Engineer: What is the target?

Analyst: It is a DUF3227 domain-containing protein, or possibly one domain of it, from a Desulfurococcaceae archaeon. The site is mostly helical, with hydrophobic side chains lying beside positively charged ones.

Engineer: The target sequence is: MISRSSRVDKDELISYVRSYSLRVMPGLLNILNKVFIARFGTDMVALFLNDSKKVYETLLSLYGNEDTVTLIMSYLLIKPMLIRLGRLDLVDKALTLAMKNPEGFREMLRSLNVDL

The starting binder is this nanobody, numbered sequentially along its chain: QVKLEESGGGLVQAGGSLRLSCAASGSLSSLLVVGWFRQAPGKEREFVADITIRGGSTYYADSVKGRFTIYRDNYKNTVYLQMNSLKPEDTAVYYCNALDFVNSASYWGQGTQVTVSS

Here is the predicted structure of the unmutated complex.
Amino acid sequence: MISRSSRVDKDELISYVRSYSLRVMPGLLNILNKVFIARFGTDMVALFLNDSKKVYETLLSLYGNEDTVTLIMSYLLIKPMLIRLGRLDLVDKALTLAMKNPEGFREMLRSLNVDL
Amino acid sequence: QVKLEESGGGLVQAGGSLRLSCAASGSLSSLLVVGWFRQAPGKEREFVADITIRGGSTYYADSVKGRFTIYRDNYKNTVYLQMNSLKPEDTAVYYCNALDFVNSASYWGQGTQVTVSS
């Protein structure tokens, strides 16, 4: 039987990214999650995989500065995700897609065997 | 270390208006967002609206869109909730909440009662 071990479970990916980002910036992640839970009923990491553009737009409304938002998304969301997927070479592409082309972002995740 | 003080609650007939105020004890500059939640008897506290401090961007729960307006006074360290076309379903204790990104803290006021009679 051919193994299905190459598929990445969506909930496992979310849990990995949460744990990673809590370890590196716990104060920032905790405060941002309060905004996302209040507005959308779900935390930032979970919303990111479902609607990356809404995460981007929400962060931009909070900080008013695209460079700041790009850093937050890169360090709390994109890099931890791509570390788990073994593809840190894709950080810039993933950032651009997540911010500007959310369907293209989801297609990239599917090509990396994420079971959305 | 921000202290929040709500005011402006009261009794009003359906269709009426109230303006709630949330006065902060100091500068709003460390805050990411200031918002309003409400809690009716026997219900969970629910989000009403918030405003971002940097850009003044607003966000509303669906149940209040078009009737409520959140805004701030840059000179008074105060956030307001203008509530128009009030309904009995808006009856609740209204709480001000602020999220402080510098101190990674969440602050709550004591609440102000809004009662809308039919």

How do they meet?

Analyst: The binder's CDR3 uses L99, S104 and S106 to cover target G27, I31, K34 and V35, while L32 in CDR1 rests against target L62 and Y63. In CDR2, D50 forms a salt bridge with target R39, Y59 lies against R39 and F40, and T52 meets S61 and L62. Framework residues F37 and F47 touch target A38. All the structures and effects on binding here come from computation, not experiment.

Engineer: Each candidate is built on the incumbent, the best design so far, and compared with it. What does L32→F in CDR1 do?

Analyst: It is predicted to bind better and becomes the incumbent. Oddly, the phenylalanine makes no consistent contact, whereas the leucine touched target L62 and Y63. Elsewhere, binder L31 picks up target Y63, F47 reaches R39 and F101 reaches I31, while T52 loses a hydrogen bond to the S61 backbone. The benefit may be indirect, through a shift in the fit.

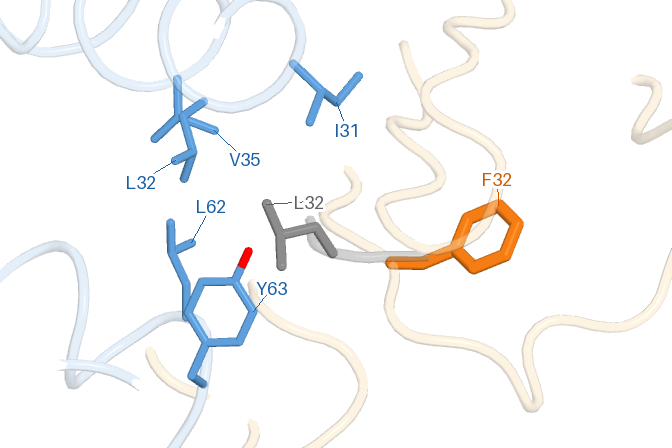
Binder L32→F near target I31, L62 and Y63, with the old side chain gray, the new one orange and target residues blue. Each close-up shows one of several predicted models, with close polar atoms joined by dashes; the text goes by what most predictions agree on, which may be fewer bonds.

Engineer: How about Y59→L in CDR2 with L99→R in CDR3?

Analyst: This candidate is predicted to bind far worse, with no reliable placement on the target. It removes the ring that lay against target R39 and F40, and puts a positive charge where leucine met I31 and the positively charged K34. Either change could be responsible.

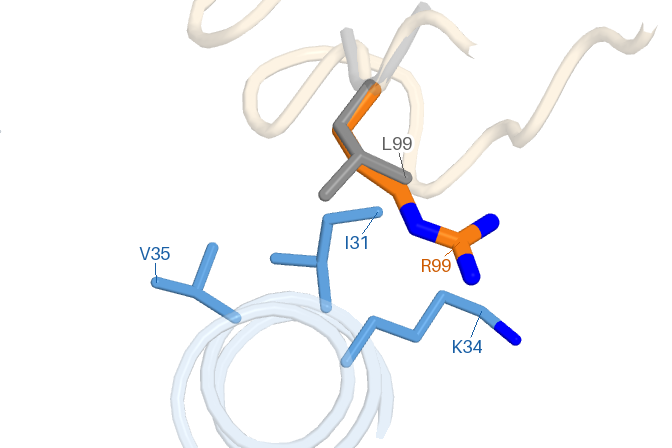
L99→R laid onto the earlier design's pose, beside target I31, K34 and V35.

Engineer: And Y59→H together with F101→G in CDR3?

Analyst: The pair is expected to reduce affinity sharply, and no convincing complex emerges. Histidine offers target R39 and F40 a smaller ring. Glycine removes the side chain that covered target I31, L32, V35 and L62, and may loosen the loop. Their effects cannot be separated.

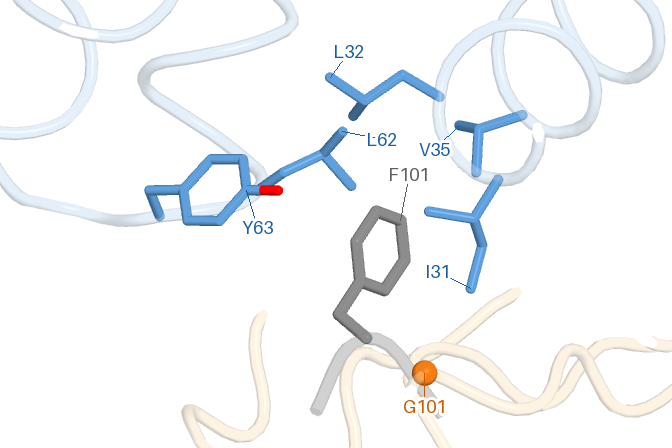
F101→G by target I31, L32, V35 and L62.

Engineer: What happens with L99→P and F101→L, both in CDR3?

Analyst: The nanobody is predicted to bind much worse, and its position becomes uncertain. Both original residues touched target I31. The replacements are still nonpolar, but proline restricts the backbone and leucine covers less surface than phenylalanine, so loop shape or coverage may suffer.

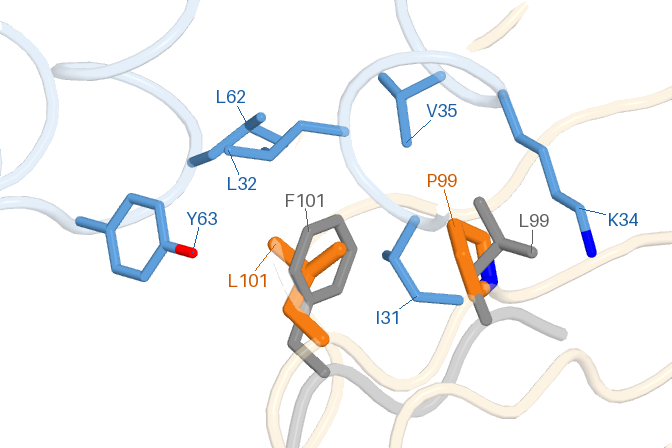
L99→P and F101→L facing target I31, K34, V35 and L62.

Engineer: What about L31→G in CDR1 with L99→F?

Analyst: Together they are expected to reduce affinity greatly, leaving no trustworthy binding geometry. Glycine gives up the side chain that touched target Y63, and a rigid ring may fit poorly where leucine met target I31 and K34.

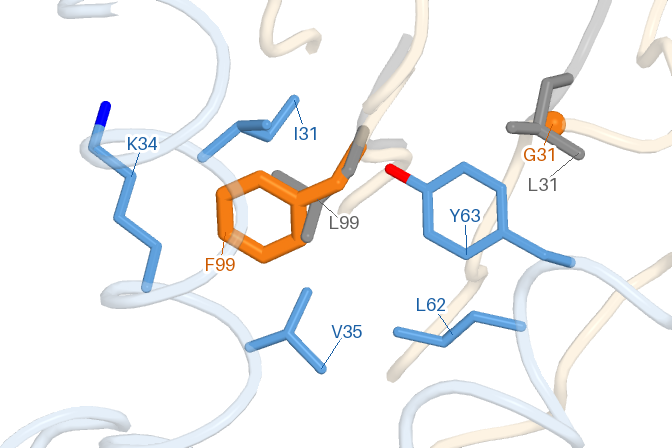
L31→G and L99→F with target I31, K34 and Y63.

Engineer: How do D50→N and S57→G in CDR2 fare?

Analyst: They give a candidate predicted to bind far worse, without a dependable docking position. Asparagine has aspartate's shape but lacks the charge for a salt bridge with target R39. Binder S57 only grazed target S61, so I suspect the lost charge, though the pair cannot establish that.

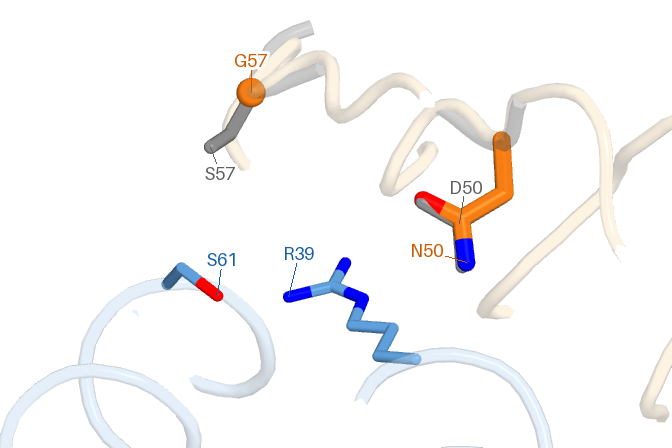
D50→N and S57→G overlaid on the earlier design's pose, near target R39 and S61.

Engineer: Suppose S57→G comes with Y59→L instead.

Analyst: That is also expected to reduce affinity steeply, and the complex is unresolved. Binder D50 is retained, so its charge is not sufficient here. Leucine may be a poor substitute for a flat ring against target R39 and F40, or glycine may make CDR2 too flexible.

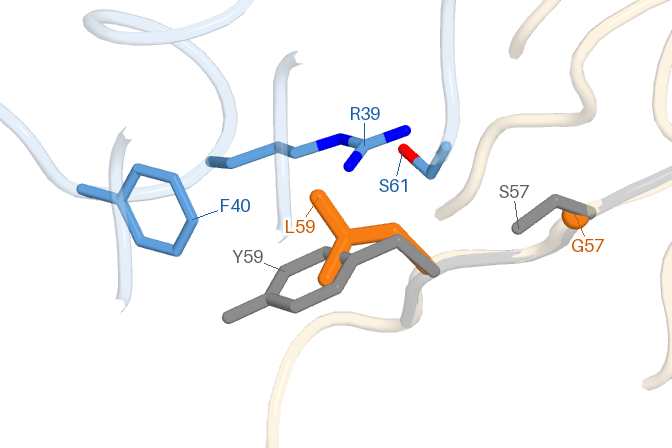
S57→G and Y59→L placed on the earlier design's pose, by target R39, F40 and S61.

Engineer: What does L31→A with Y59→E give?

Analyst: It gives a design predicted to bind much worse, with no credible placement. Glutamate could in principle pair with target R39, but it lacks tyrosine's broad surface for F40. Alanine also shortens the side chain that reached target Y63, so the cause is ambiguous.

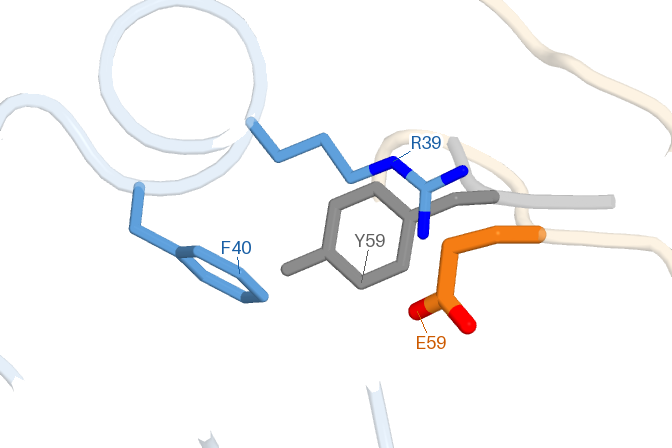
Y59→E next to target R39 and F40.

Engineer: And D50→E with Y59→M?

Analyst: These substitutions are expected to reduce affinity heavily, and the binder finds no clear position. Glutamate keeps the charge but adds a carbon, which may misalign the salt bridge with target R39. Methionine is hydrophobic but offers R39 and F40 no ring. Preserving general chemical character is not enough for this pair.

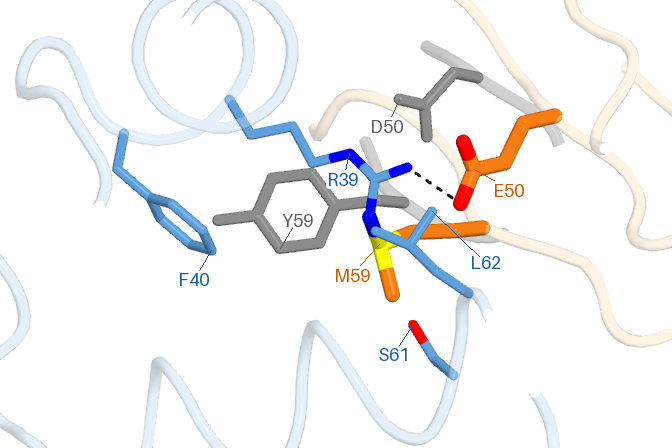
D50→E and Y59→M beside target R39 and F40.

Engineer: What do F101→D and S106→E do in CDR3?

Analyst: This candidate is predicted to bind better and takes over as the incumbent. Binder S106 simply touched target K34, whereas E106 also forms a salt bridge with it. D101 only brushes target I31 and Y63, but binder F32 now settles against target I31, L32 and L62, much of the patch F101 covered. Meanwhile, binder L31 loses Y63, F47 loses R39, and S104 loses a hydrogen bond to the G27 backbone. The charge pair and the repacking may both help, but neither substitution can take sole credit.

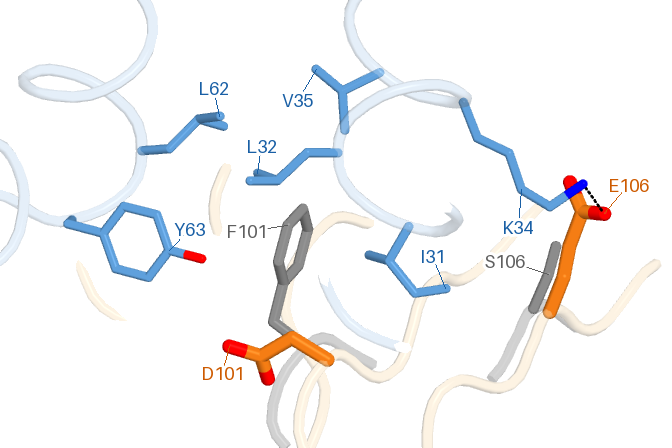
F101→D and S106→E with target I31, L32, K34, L62 and Y63.

Engineer: How about D100→N, also in CDR3?

Analyst: It is predicted to bind about equally well, so the incumbent stays. Either side chain only skims target I31, and although binder S104 regains its hydrogen bond to the G27 backbone, there is no net benefit. The charge at position 100 seems dispensable.

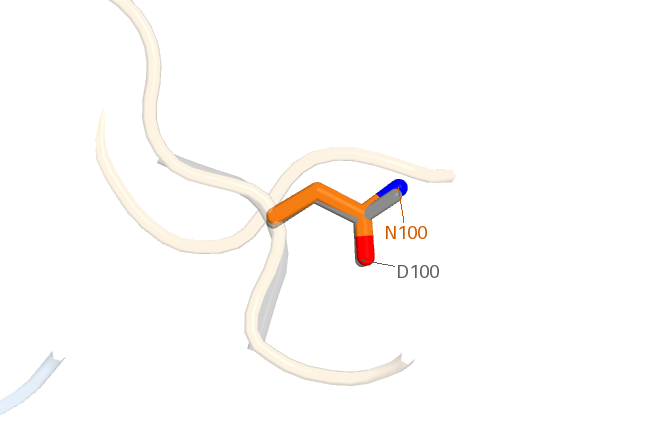
D100→N, with no target residue close enough to be drawn.

Engineer: What comes of D50→G with Y59→R?

Analyst: The combination is expected to reduce affinity drastically, and no reliable complex forms in the model. Target R39 loses its acidic partner and gains another arginine in place of the neighbouring ring. Lost attraction and added repulsion are both plausible.

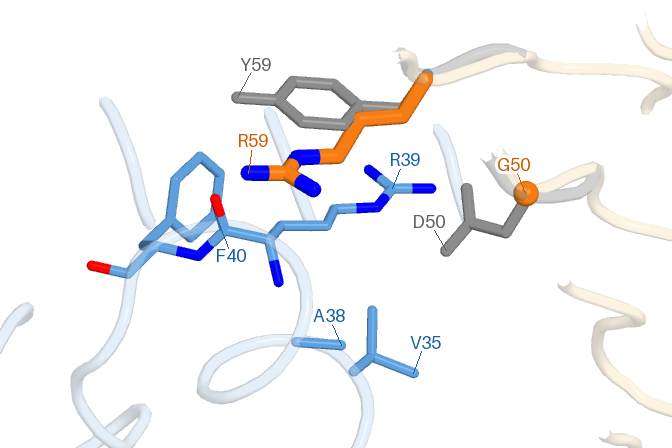
D50→G and Y59→R superimposed on the earlier design's pose, near target A38, R39 and F40.

Engineer: And D100→W with S104→V in CDR3?

Analyst: That version is predicted to bind far worse. Tryptophan, for all its size, still only grazes target I31. Valine keeps serine's contact with target G27 and adds I31, but binder L99 loses I31 and S57 loses its packing against S61. The added bulk may displace existing contacts.

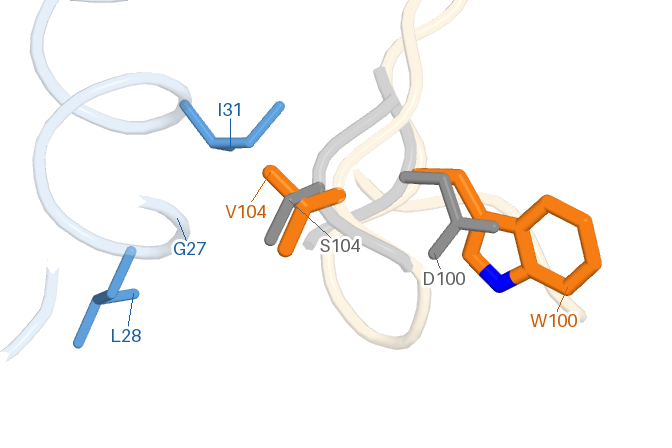
D100→W and S104→V by target G27, L28 and I31.

Engineer: How does D50→N fare with Y59→L?

Analyst: It is expected to reduce affinity severely, with the binder's placement again in doubt. Both the charge that paired with target R39 and the ring that lay against R39 and F40 are gone. The incumbent's revised CDR3 apparently cannot compensate.

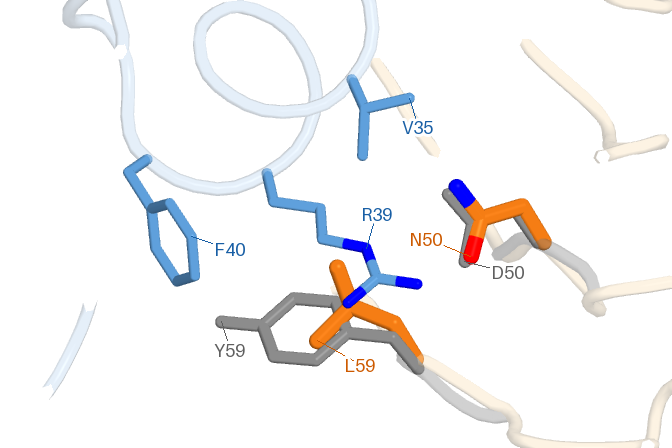
D50→N and Y59→L laid onto the earlier design's pose, facing target V35, R39 and F40.

Engineer: What about T52→Y in CDR2?

Analyst: Tyrosine there is predicted to bind much worse. It keeps threonine's contact with target L62 and adds a hydrogen bond to that residue's backbone, while binder S57 trades packing against S61 for a hydrogen bond to its backbone. These contacts do not explain the drop, though the ring may be too large for the space.

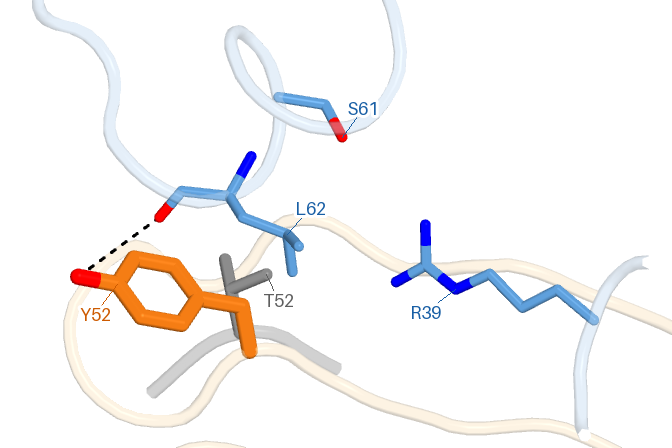
T52→Y near target R39, S61 and L62.

Engineer: And F32→Y in CDR1?

Analyst: This substitution is expected to reduce affinity. Phenylalanine lay against target I31, L32, L62 and Y63. Tyrosine keeps I31 and forms a hydrogen bond with Y63, but loses both leucines. A polar hydroxyl seems to draw the ring away from this greasy patch.

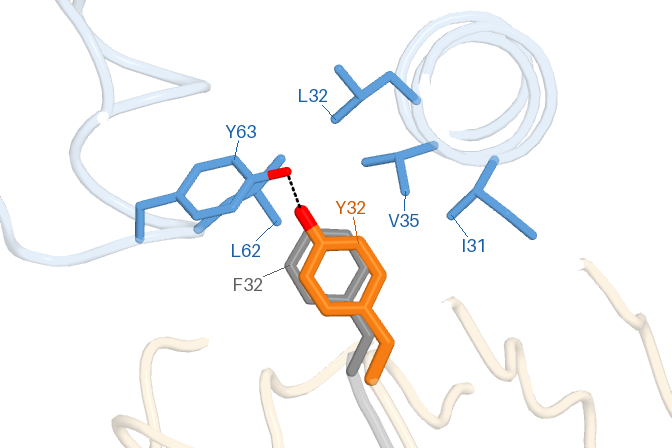
Binder F32→Y among target I31, L32, L62 and Y63.

Engineer: What does L99→W do in CDR3?

Analyst: The candidate is predicted to bind far worse. Tryptophan touches target I31 and K34 just as leucine did, but binder E106 loses its packing against K34, which suggests crowding. Since this substitution comes alone, it shows that position 99 is sensitive in its own right.

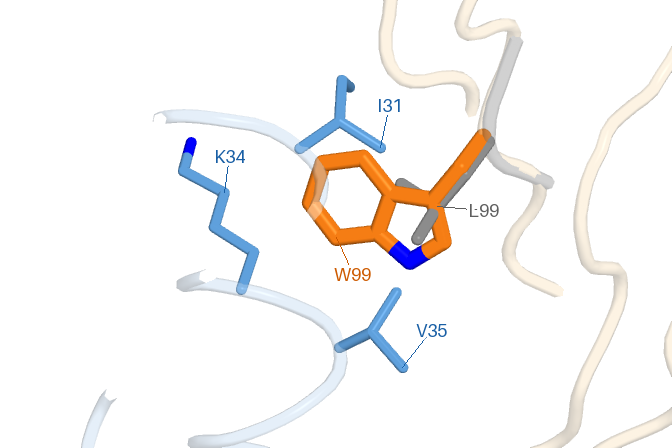
L99→W against target I31, K34 and V35.

Engineer: How about F32→M in CDR1 with G55→V in CDR2?

Analyst: The pair is expected to enhance affinity, and this candidate becomes the incumbent. Methionine gives up target Y63 but keeps I31, L32 and L62, where a flexible nonpolar chain may fit well. Valine reaches target S61, whereas glycine made no lasting contact. Binder T52 also nestles against S61 and hydrogen-bonds to its backbone, and R54 meets Y63. CDR2 appears more closely seated, though either substitution could drive the gain.

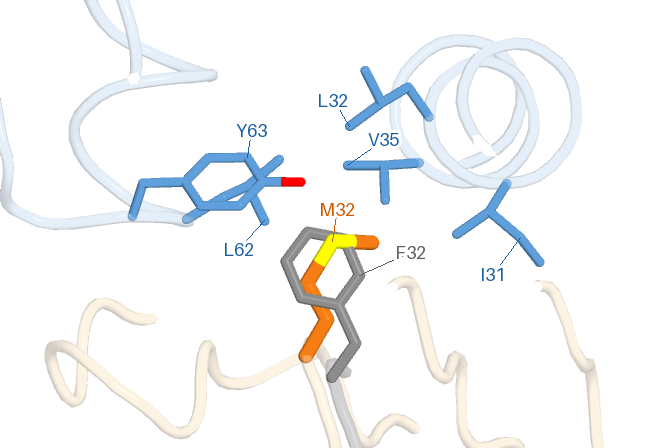
Binder F32→M with target I31, L32, L62 and Y63.

Engineer: And D50→G by itself?

Analyst: It is predicted to bind far worse, with no dependable position on the target. Glycine removes the salt bridge with target R39. With nothing else changed, the loss traces to position 50, and the missing charge pair is the likeliest reason.

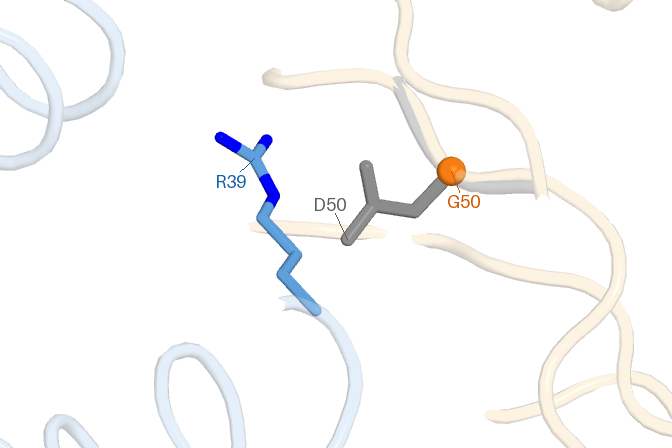
D50→G overlaid on the earlier design's pose, beside target R39.

Engineer: Which design comes out best overall?

Analyst: The one carrying L32→M, G55→V, F101→D and S106→E. It is predicted to bind far better than the start, and its interface is modelled with confidence. Its sequence is: QVKLEESGGGLVQAGGSLRLSCAASGSLSSLMVVGWFRQAPGKEREFVADITIRVGSTYYADSVKGRFTIYRDNYKNTVYLQMNSLKPEDTAVYYCNALDDVNSAEYWGQGTQVTVSS

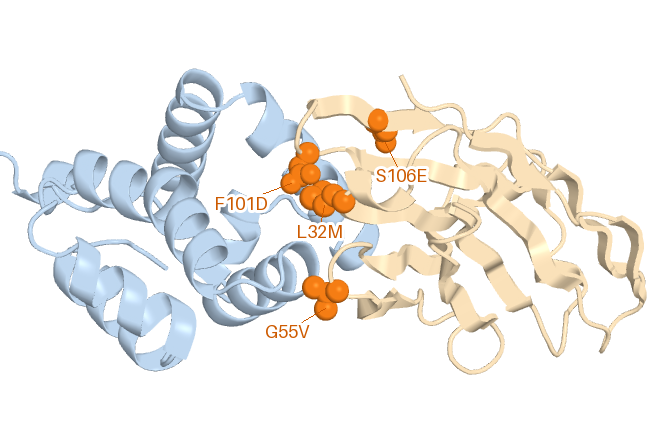
The whole final complex, with the target pale blue, the binder pale orange and side chains that differ from the start as orange spheres.

Engineer: So what does this target want from a binder?

Analyst: The predictions favor acidic partners for its positive charges: aspartate at binder position 50 for target R39, and probably glutamate at 106 for K34. They also favor keeping binder Y59 against target R39 and F40, although it was only ever replaced alongside another substitution. Framework F37 and F47 cover target A38 but were never varied.

For the hydrophobic surface, they favor leucine at binder 99 against target I31 and K34, and a nonpolar side chain such as methionine or phenylalanine at binder 32 against target I31, L32 and L62. Compact T52 and V55 suit the edge at target S61, and in the best design binder R54 and D101 meet target Y63.

The predictions argue against removing D50, putting large rings at 52 or 99, adding bulk at 100 and 104 together, or placing tyrosine at 32. An extra hydrogen bond does not help in these models when it comes at the cost of close packing.